# Substitutions in a minibinder against a bacterial N-acetyltransferase

The target was UDP-4-amino-4,6-dideoxy-N-acetyl-beta-L-altrosamine N-acetyltransferase from Pseudomonadota.

Target sequence: MGLGMKAVVPFQRYGVTLKRLEEDMLEQVRSWRNSPEVAKHMLQQGEISKEQQENWYQGLQEDDSRIYWVAWFKEQPIGVASLTKIDLSKGSAEPGMYIYPEQFKNNIIPFCVAFALNDFAFEELGLTTLVGKIFVDNEASVRFHEKCGYKSTSQITHVEEQQKDLQWYSLNRKDYEAAKAPIARFIRY

Starting binder sequence: MTTKEKMEEFIKNPENKKLFEKFLKDLGYTLESDEDDVLALFDLHYIPWQISENGKNSYYFIPR

This is the structural model for those sequences.
């Protein structure tokens, strides 16, 4: 069974449901992705057209190295979660996520989404390491990942198009539960 | 600065205090709750406040 098939079943933890990205949410996701608040933090710059979004989605259907979800909270779609560069032989992947509605940015819900994603990666895919590549000037993302148990590594990637560096962070499965527990005790969903 | 000192400075601004009180209330807490819990929750809340440009930065990104 391909990795995309494992994501067909909605994954629910901490009040969040991860539903595999399907055709019916493509335009909502494109609208979020094209908003200034989201677009400025992405590697790819420029507006995503309907044609580009559809081509990207078709590529996902044939690519076992990438899984994309829409994250839902209380029947409301609130953002996107992803695992990319999934490598079962190394036991690693790159997580990604964003939350769109403003009311959730000063909220515990971003942690709920991150923990649901990380639980899926470690439990359902059996991964052992997650690698976050974070722009060094995205202080909110750096602090968020550190709170989730990620630690900086010696690796840096320079992105010429943006003239910025991506600092690599890693989260090992063996350290995950200890990093999660101090936050998860506040989650009542 | 300690987490307590950061919290005390943050809430001197009435808008910040209102935002933090709402965050606490949504989780069943108030500023009068157990101090260790309030400080732990402040540390989580404070992450978005450190966003440099008008508080509009996202926590995450999708590499596409």
């Amino acid at each position: 069974m391909g990795l995309g098939m494992k994501a067909v079943v909605p994954f629910q933890r901490y009040g969040v449901t991860l539903k595999r990205l399907e055709e019916d949410m493509l335009e909502q996701v494109r609208s979020w992705r094209n908003s200034p608040e989201v677009a400025k933090h992405m590697l790819q710059q420029g507006e995503i057209s309907k044609e580009q979004q559809e081509n990207w989605y078709q590529g996902l259907q044939e690519d076992d190295s990438r899984i994309y979800w829409v994250a839902w909270f209380k029947e409301q779609p609130i953002g996107v979660a992803s695992l990319t560069k999934i490598d079962l032989s190394k036991g690693s992947a790159e997580p990604g996520m964003y939350i769109y509605p403003e009311q959730f940015k000063n909220n515990i819900i971003p942690f709920c989404v991150a923990f649901a994603l990380n639980d899926f990666a470690f439990e359902e895919l059996g991964l052992t390491t997650l690698v976050g590549k974070i722009f060094v000037d995205n202080e909110a993302s750096v602090r968020f990942h550190e709170k989730c148990g990620y630690k900086s590594t010696s690796q840096i990637t320079h992105v010429e198009e943006q003239q910025k560096d991506l600092q690599w962070y890693s989260l090992n499965r063996k350290d995950y539960e200890a990093a999660k527990a101090p936050i998860a005790r506040f989650i009542r969903y | 600065m300690t987490t307590k000192e950061k919290m005390e400075e943050f809430i001197k601004n009435p808008e910040n205090k209102k935002l933090f009180e709402k965050f606490l209330k949504d989780l069943g807490y108030t500023l009068e709750s157990d101090e260790d819990d309030v400080l732990a929750l402040f540390d989580l809340h404070y992450i978005p406040w450190q966003i440099s440009e008008n508080g509009k930065n996202s926590y995450y990104f999708i590499p596409r």

All structures and binding effects described here were predicted by computation, and none was measured.

(1) Carrying D26E, I47V and Y60F, the binder was predicted to bind about as well as its parent, the starting design. Glu26 gained a hydrogen bond to target Asn107, while the shorter Val47 kept target Arg143 but lost Lys147. The ring at binder position 60 moved from target Met97, Phe144 and His145 to His41 and Tyr98. Gains and losses may have cancelled, and the parent was kept.

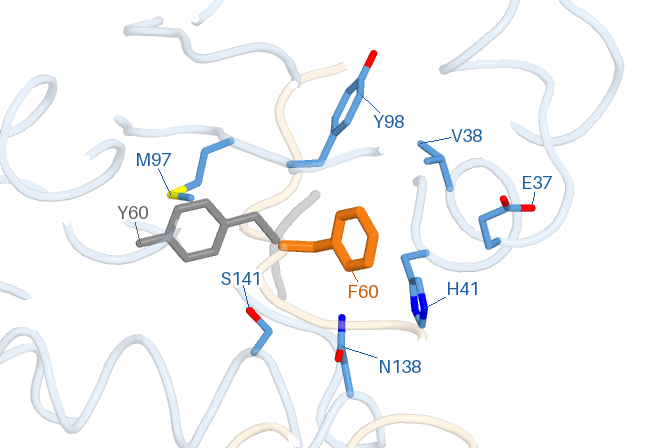
Y60F near target His41, Met97, Tyr98 and Ser141, with the old side chain gray, the new one orange and target residues blue. Throughout, dashed lines are the polar contacts of just the one model drawn; the description keeps to bonds found in a majority of the models.

(2) The D26A, G28S and F61Y variant was predicted to bind the target far worse. It had no reliable pose, so its contacts could not be read. In the parent, Asp26 and Gly28 only grazed the target, whereas Phe61 lay against target His41 and Ile134 and paired backbones with Met97. The added hydroxyl at position 61 was thus a plausible but unproven cause, and the variant was dropped.

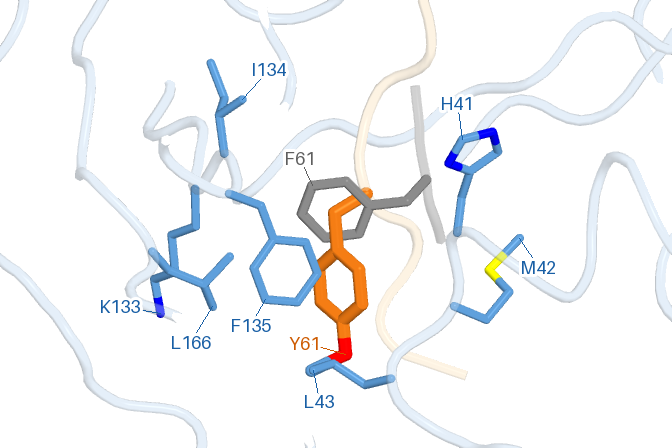
F61Y among target His41, Met42, Leu43, Ile134 and Phe135.

(3) Versus the parent, the P48L and N57K variant was predicted to be much the stronger binder. Pro48 had rested on target Asn106, but Leu48 reached the hydrophobic cluster of Pro110, Phe111 and Phe144. Leucine also generally suits a helix better than proline does. Position 57 gave up its hydrogen bond to target Lys40, which the backbone of binder Gly55 took over, and binder His45 bonded to target Asn106. Better hydrophobic burial was a likely contributor, although neither substitution was tested alone. This variant became the parent.

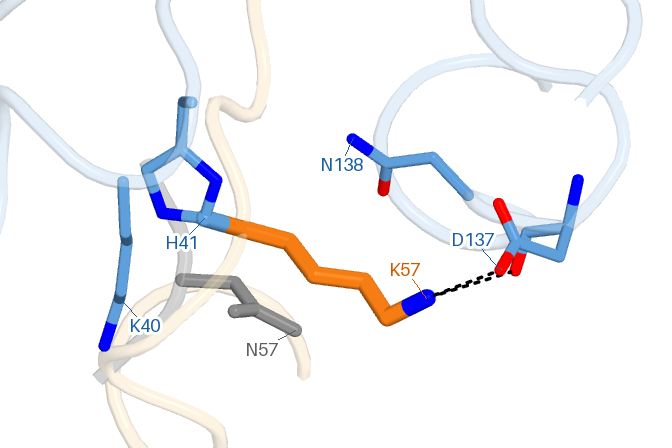
N57K beside target Lys40, His41, Asp137 and Asn138.

(4) L27F, L44F and I47V within the binding region strongly disfavored predicted binding. Phe27 added target Phe186 but lost a backbone hydrogen bond to Arg188. Phe44 kept leucine's target partners, Phe111, Lys147 and Ile183, and added Pro182. Val47 changed little, while binder His45 lost its bond to target Asn106. The larger rings may have disturbed the seating of the two helices despite touching more residues. The parent was retained.

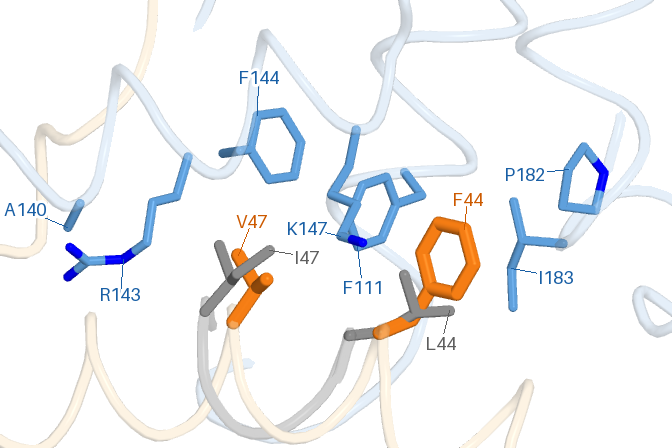
L44F and I47V near target Phe111, Arg143, Phe144, Lys147 and Ile183.

(5) With L44Y, S52K and R64F in place, predicted binding fell. Tyr44 met the same target residues as leucine, and Lys52 remained peripheral. At the binder's C terminus, Phe64 still lay against target Trp56 and Tyr68 but could not make arginine's hydrogen bond to Gln53. The backbone bond between binder Phe61 and target Met97 also disappeared. Either the lost bonds or the bulk at position 44 could have mattered, and the variant was set aside.

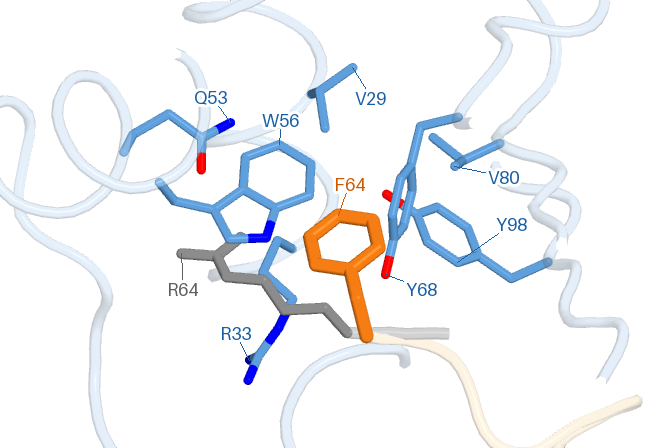
R64F near target Arg33, Gln53, Trp56 and Tyr68.

(6) Carrying Y29L and L41V, the binder was computed to bind much as the parent did. Both positions still touched target Phe186, suggesting that smaller hydrophobic side chains could cover this ring adequately. The backbone bond from binder Gly55 to target Lys40 was lost without evident net cost. Neither substitution was carried forward.

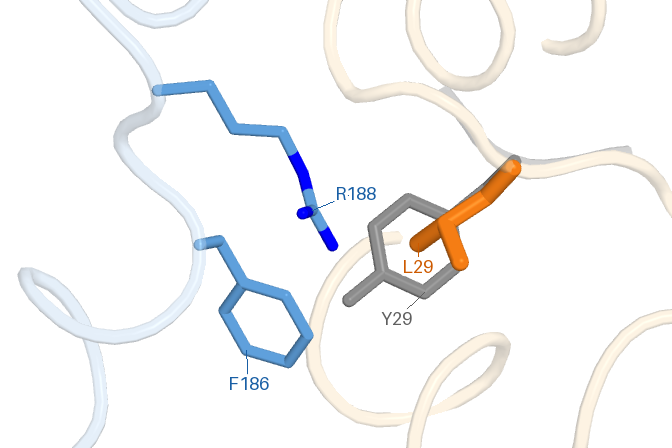
Y29L beside target Phe186 and Arg188.

(7) The D37M, Y59N and F61V variant bound the target far worse in the prediction and could not be placed with confidence. Methionine removed the charge that had paired Asp37 with target Arg185. Valine removed a ring that had nestled among target Pro95, Ile134, His145 and Tyr150, and Asn59 stripped a second aromatic group from the binder's tail. These losses could not be separated, and the parent stood.

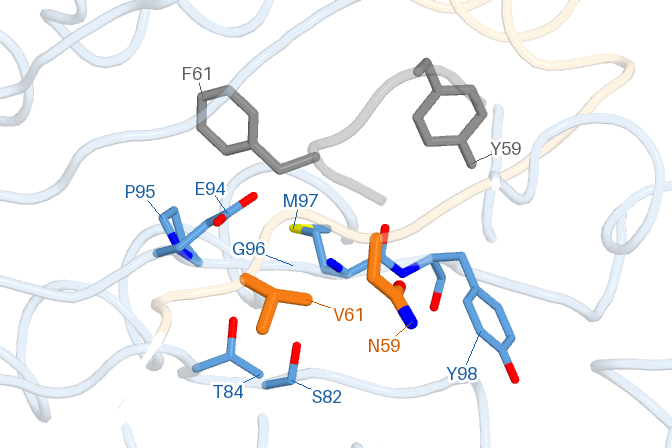
F61V and Y59N superimposed on the parent's pose, near target Pro95, Gly96, Met97 and Tyr98.

(8) Versus the parent, the L44R and K56R variant was expected to be a far weaker binder, and no dependable complex emerged. Binder Lys56 had only brushed target His41, whereas Leu44 had sat against Phe111, Lys147 and Ile183. Arginine at position 44 would bring a positive charge into a largely nonpolar site beside a lysine, making it the likelier cause. The variant was discarded.

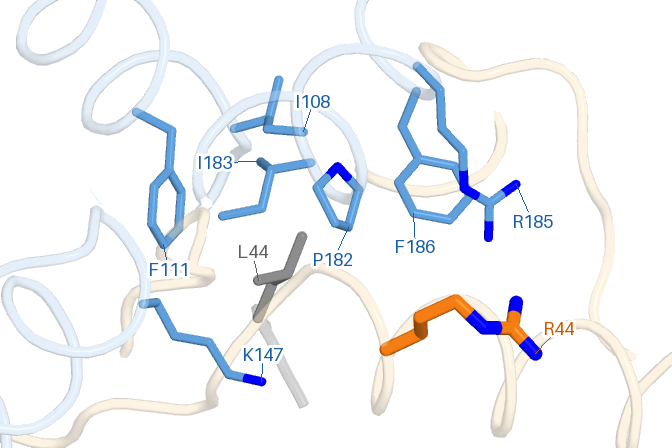
L44R superimposed on the parent's pose, near target Phe111, Lys147 and Ile183.

(9) D26Y and L41E, in the binder's second and third helices, strongly disfavored computed binding and left the pose uncertain. Asp26 had made no lasting contact in the parent, while Leu41 had covered target Phe186. A carboxylate is costly to bury against an aromatic ring, which could explain why glutamate fared differently from valine, though Tyr26 may also have contributed. The parent was unchanged.

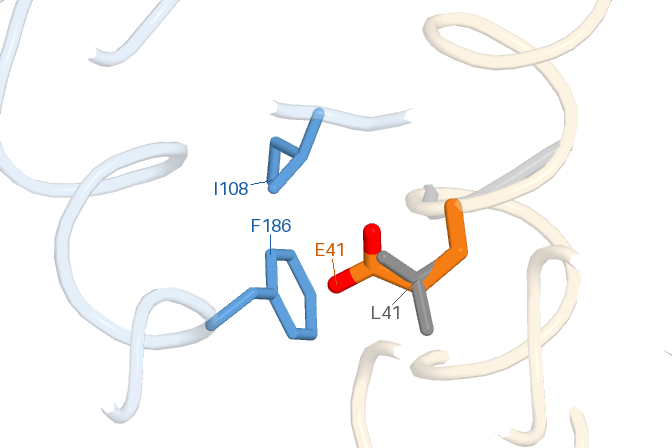
L41E superimposed on the parent's pose, beside target Ile108 and Phe186.

(10) With I51N and S52H in place, predicted binding stayed level. Asn51 lay against target Ala140 as isoleucine had, and His52 lost only serine's glancing contacts with target Glu102 and Lys105. This end of the third helix appeared tolerant of polar replacements, but they were not adopted.

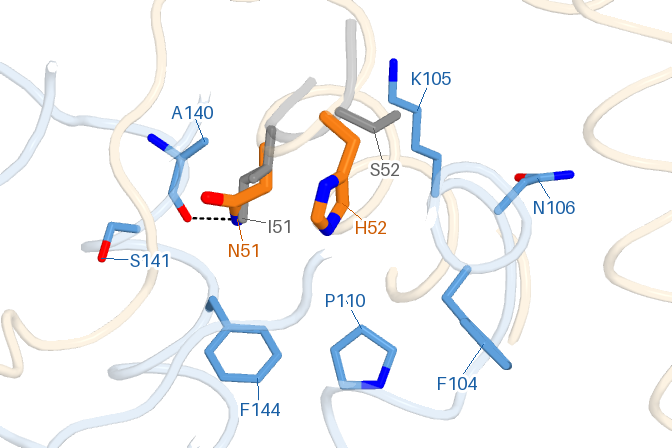
I51N and S52H near target Lys105, Asn106, Ala140 and Phe144.

(11) Carrying A40N and R64V, the binder had about the same predicted affinity as the parent. Asn40 preserved the contact with target Phe186. Val64 gave up hydrogen bonds to target Arg33 and Gln53 along with the contact to Trp56, and the neighboring binder residues lost some packing. The contacts did not explain why so much loss cost so little, although chain ends are often mobile and may contribute little. The parent was kept.

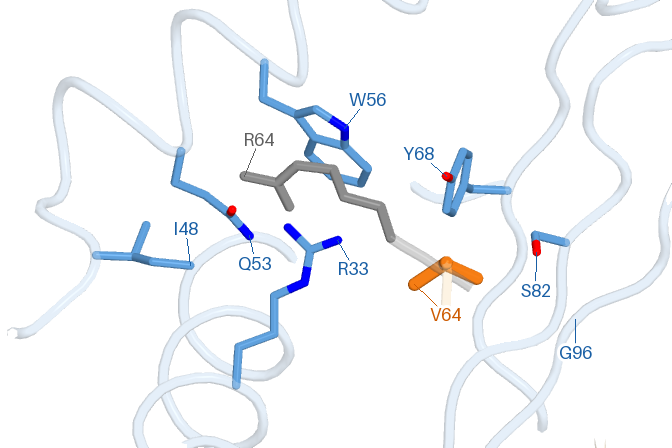
R64V near target Arg33, Gln53, Trp56 and Tyr68.

(12) The L27W, I62L and P63M variant was modelled as binding the target far worse. Trp27 spread across target residues Phe186 to Tyr189, Leu62 shifted toward target Leu43 and Leu166, and Met63 reached target Tyr68 and Val80. However, binder Phe61 lost its backbone bond to target Met97. The broader side-chain contact may have come at the expense of backbone fit, and the variant was rejected.

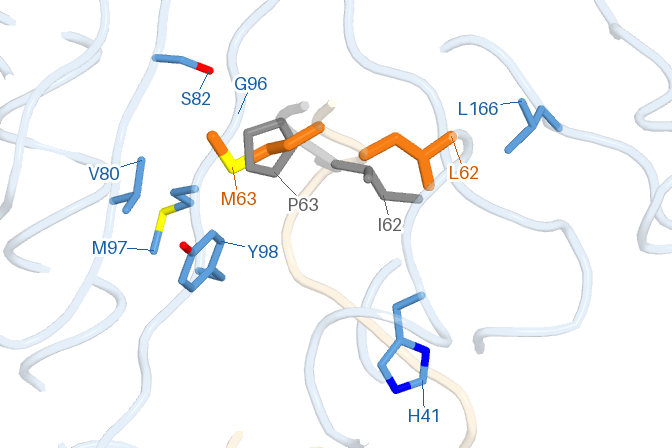
P63M and I62L among target Val80, Gly96, Met97, Tyr98 and Leu166.

(13) Versus the parent, the G55K, S58G and I62N variant was predicted to be an equally good binder. Lys55 kept the bond to target Lys40, which ran through the binder's backbone, and Gly58 added backbone bonds to target His41 and Asn138. Asn62 still touched target Met42 but traded Phe135 for a hydrogen bond to the backbone of His41. Polar gains perhaps offset the lost packing, and the parent remained.

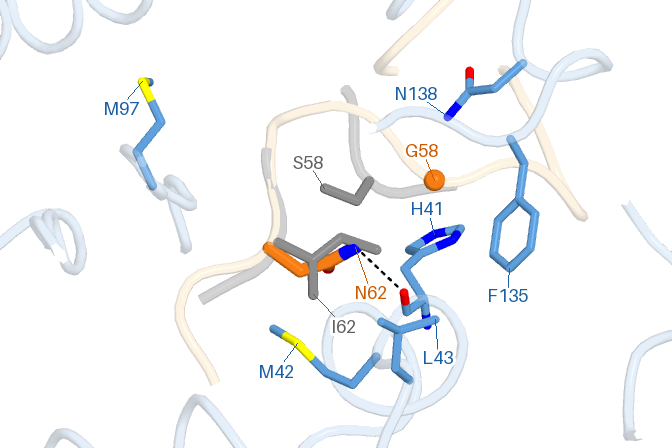
I62N and S58G near target His41, Met42, Phe135 and Asn138.

(14) N13D, together with H45F and K56S in the binding region, favored predicted binding. Position 13 had no persistent target contact before or after. Phe45 replaced a hydrogen bond to target Asn106 with packing, and Ser56 settled against target His41, which lysine had only skimmed. Next to it, binder Lys57 now paired backbones with target Ile99 and both bonded to and lay against Tyr100. This closer fit of the loop may have outweighed the lost contacts with target Lys40 and Pro110. All three substitutions passed into the new parent.

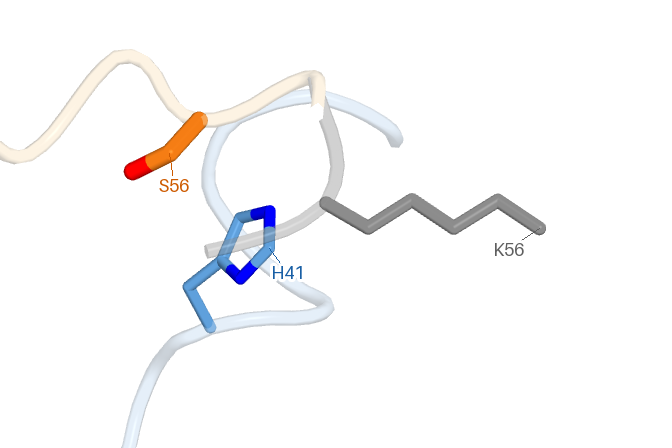
K56S beside target His41, with the earlier binder superimposed on the variant's pose.

(15) With L41F, F61L and I62W in place, computed binding fell. Phe41 stayed on target Phe186, but the tail rearranged. Leu61 left phenylalanine's site for target Leu43, Phe135 and Leu166, while Trp62 extended from target Met42 to Tyr68, Val80 and Tyr98. Binder Tyr60 lost target Ala114 and Leu117, and binder Ala40 lost Phe186. The bulkier residues at positions 41 and 62 may have displaced their neighbors. The variant was not retained.

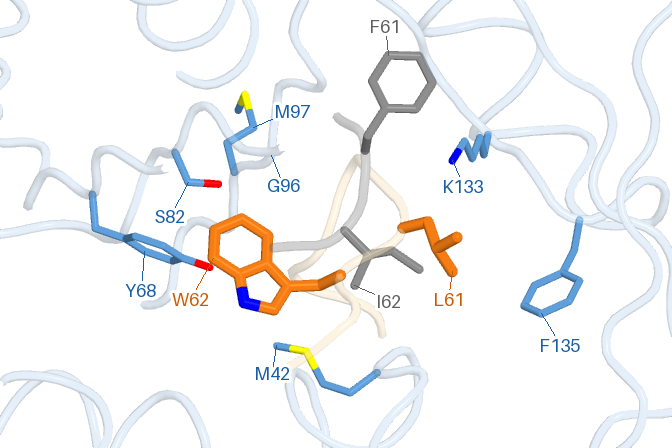
F61L and I62W among target Met42, Tyr68, Met97 and Phe135.

(16) Carrying F23V, D37V and P63F, the binder was predicted to be far weaker than the parent and lacked a trustworthy pose. The substitutions removed the ring of Phe23 from target Asn107 and Ile108, abolished the salt bridge to target Arg185, and put a large ring where Pro63 had fitted against target Met42, Gly96, Met97 and Tyr98. Any of these could have been responsible, and the parent was kept.

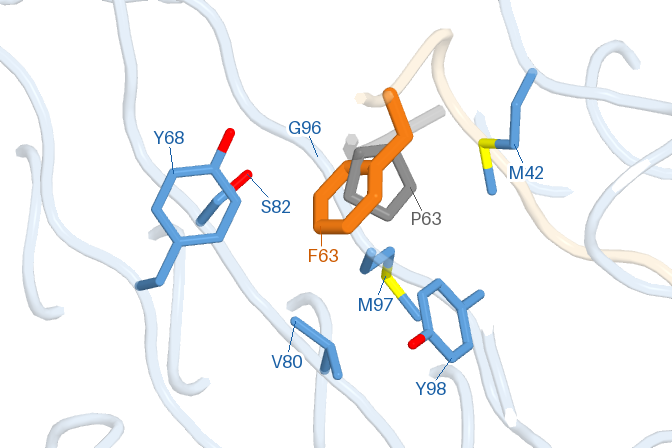
P63F near target Met42, Tyr68, Gly96 and Tyr98.

(17) The A40G, K57Y and P63D variant was expected to bind the target about as well as the parent. Gly40 nearly lost touch with target Phe186. Tyr57 preserved the backbone pairing with target Ile99 and exchanged lysine's salt bridge to Glu102 for a hydrogen bond. Asp63 left proline's site and bonded to the backbone of target Leu43 and Gln44. Binder Tyr59 and Tyr60 gained backbone bonds to target Met97, while Tyr60 lost target Asn118 and Tyr150. The exchanges seemed to balance, and none was carried forward.

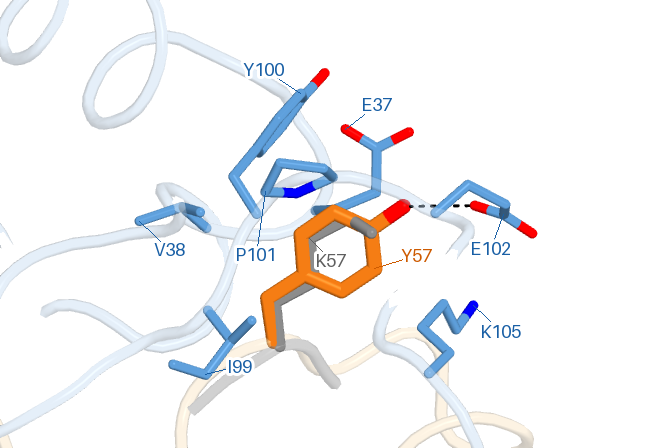
K57Y near target Glu37, Ile99, Tyr100 and Glu102.

(18) Versus the parent, the Q50R, F61L and I62V variant was predicted to be the stronger binder. Arg50 replaced a hydrogen bond to target Arg143 with a salt bridge to Glu139. Leu61 moved onto target Met42, Leu43, Lys133 and Leu166, and Val62 took up much of the surface that binder Pro63 had covered. Although position 61 lost its backbone bond to target Met97, binder Tyr59 and Tyr60 now paired with that residue, and binder Lys57 paired with target Glu37. Because F61L also occurred in variant 15, its value probably depended on the accompanying residues. All three substitutions were kept.

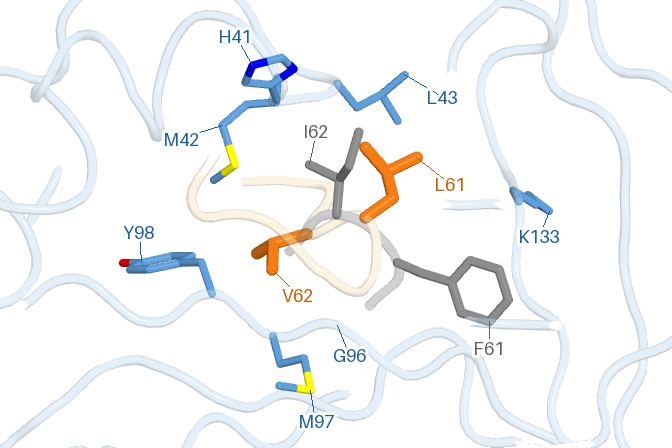
F61L and I62V among target Met42, Leu43, Met97, Tyr98 and Lys133.

Variant 18 was the best design overall, with a confidently modelled interface and far better predicted binding than the starting design. It carried N13D, H45F, P48L, Q50R, K56S, N57K, F61L and I62V.

Final binder sequence: MTTKEKMEEFIKDPENKKLFEKFLKDLGYTLESDEDDVLALFDLFYILWRISENGSKSYYLVPR

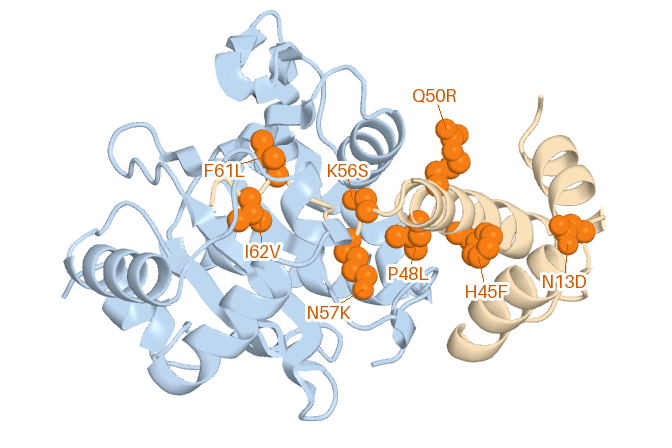
The whole final complex, with the target pale blue, the binder pale orange and side chains that differ from the start as orange spheres.

On the binder's helices, the predictions favored moderately sized hydrophobic side chains: Leu44 and Leu48 against the target surface around Phe111, Leu27 on target Ile108, and leucine or valine at position 41 on target Phe186. Complementary charges bordered this core, with binder Asp37, Asp43 and Arg50 meeting target Arg185, Lys147 and Glu139, respectively. In the tail, they favored backbone pairing from positions 57, 59 and 60 to target Ile99 and Met97, accompanied by a small Ser56, aromatic rings at 59 and 60, and aliphatic Leu61 and Val62. Binder positions 29, 40, 51 and 64 accepted at least some replacements with little net effect.

The predictions disfavored variants with aromatic residues at binder positions 27 or 44, a charge at 41 or 44, a nonpolar replacement for Asp37, tyrosine or valine at 61, tryptophan at 62, or a large hydrophobic residue at 63. Since the substitutions always came in groups, each of these preferences remained an inference. Taken together, they favored side chains that fitted their sites and let the tail's backbone pair with the target over larger ones that simply touched more of it.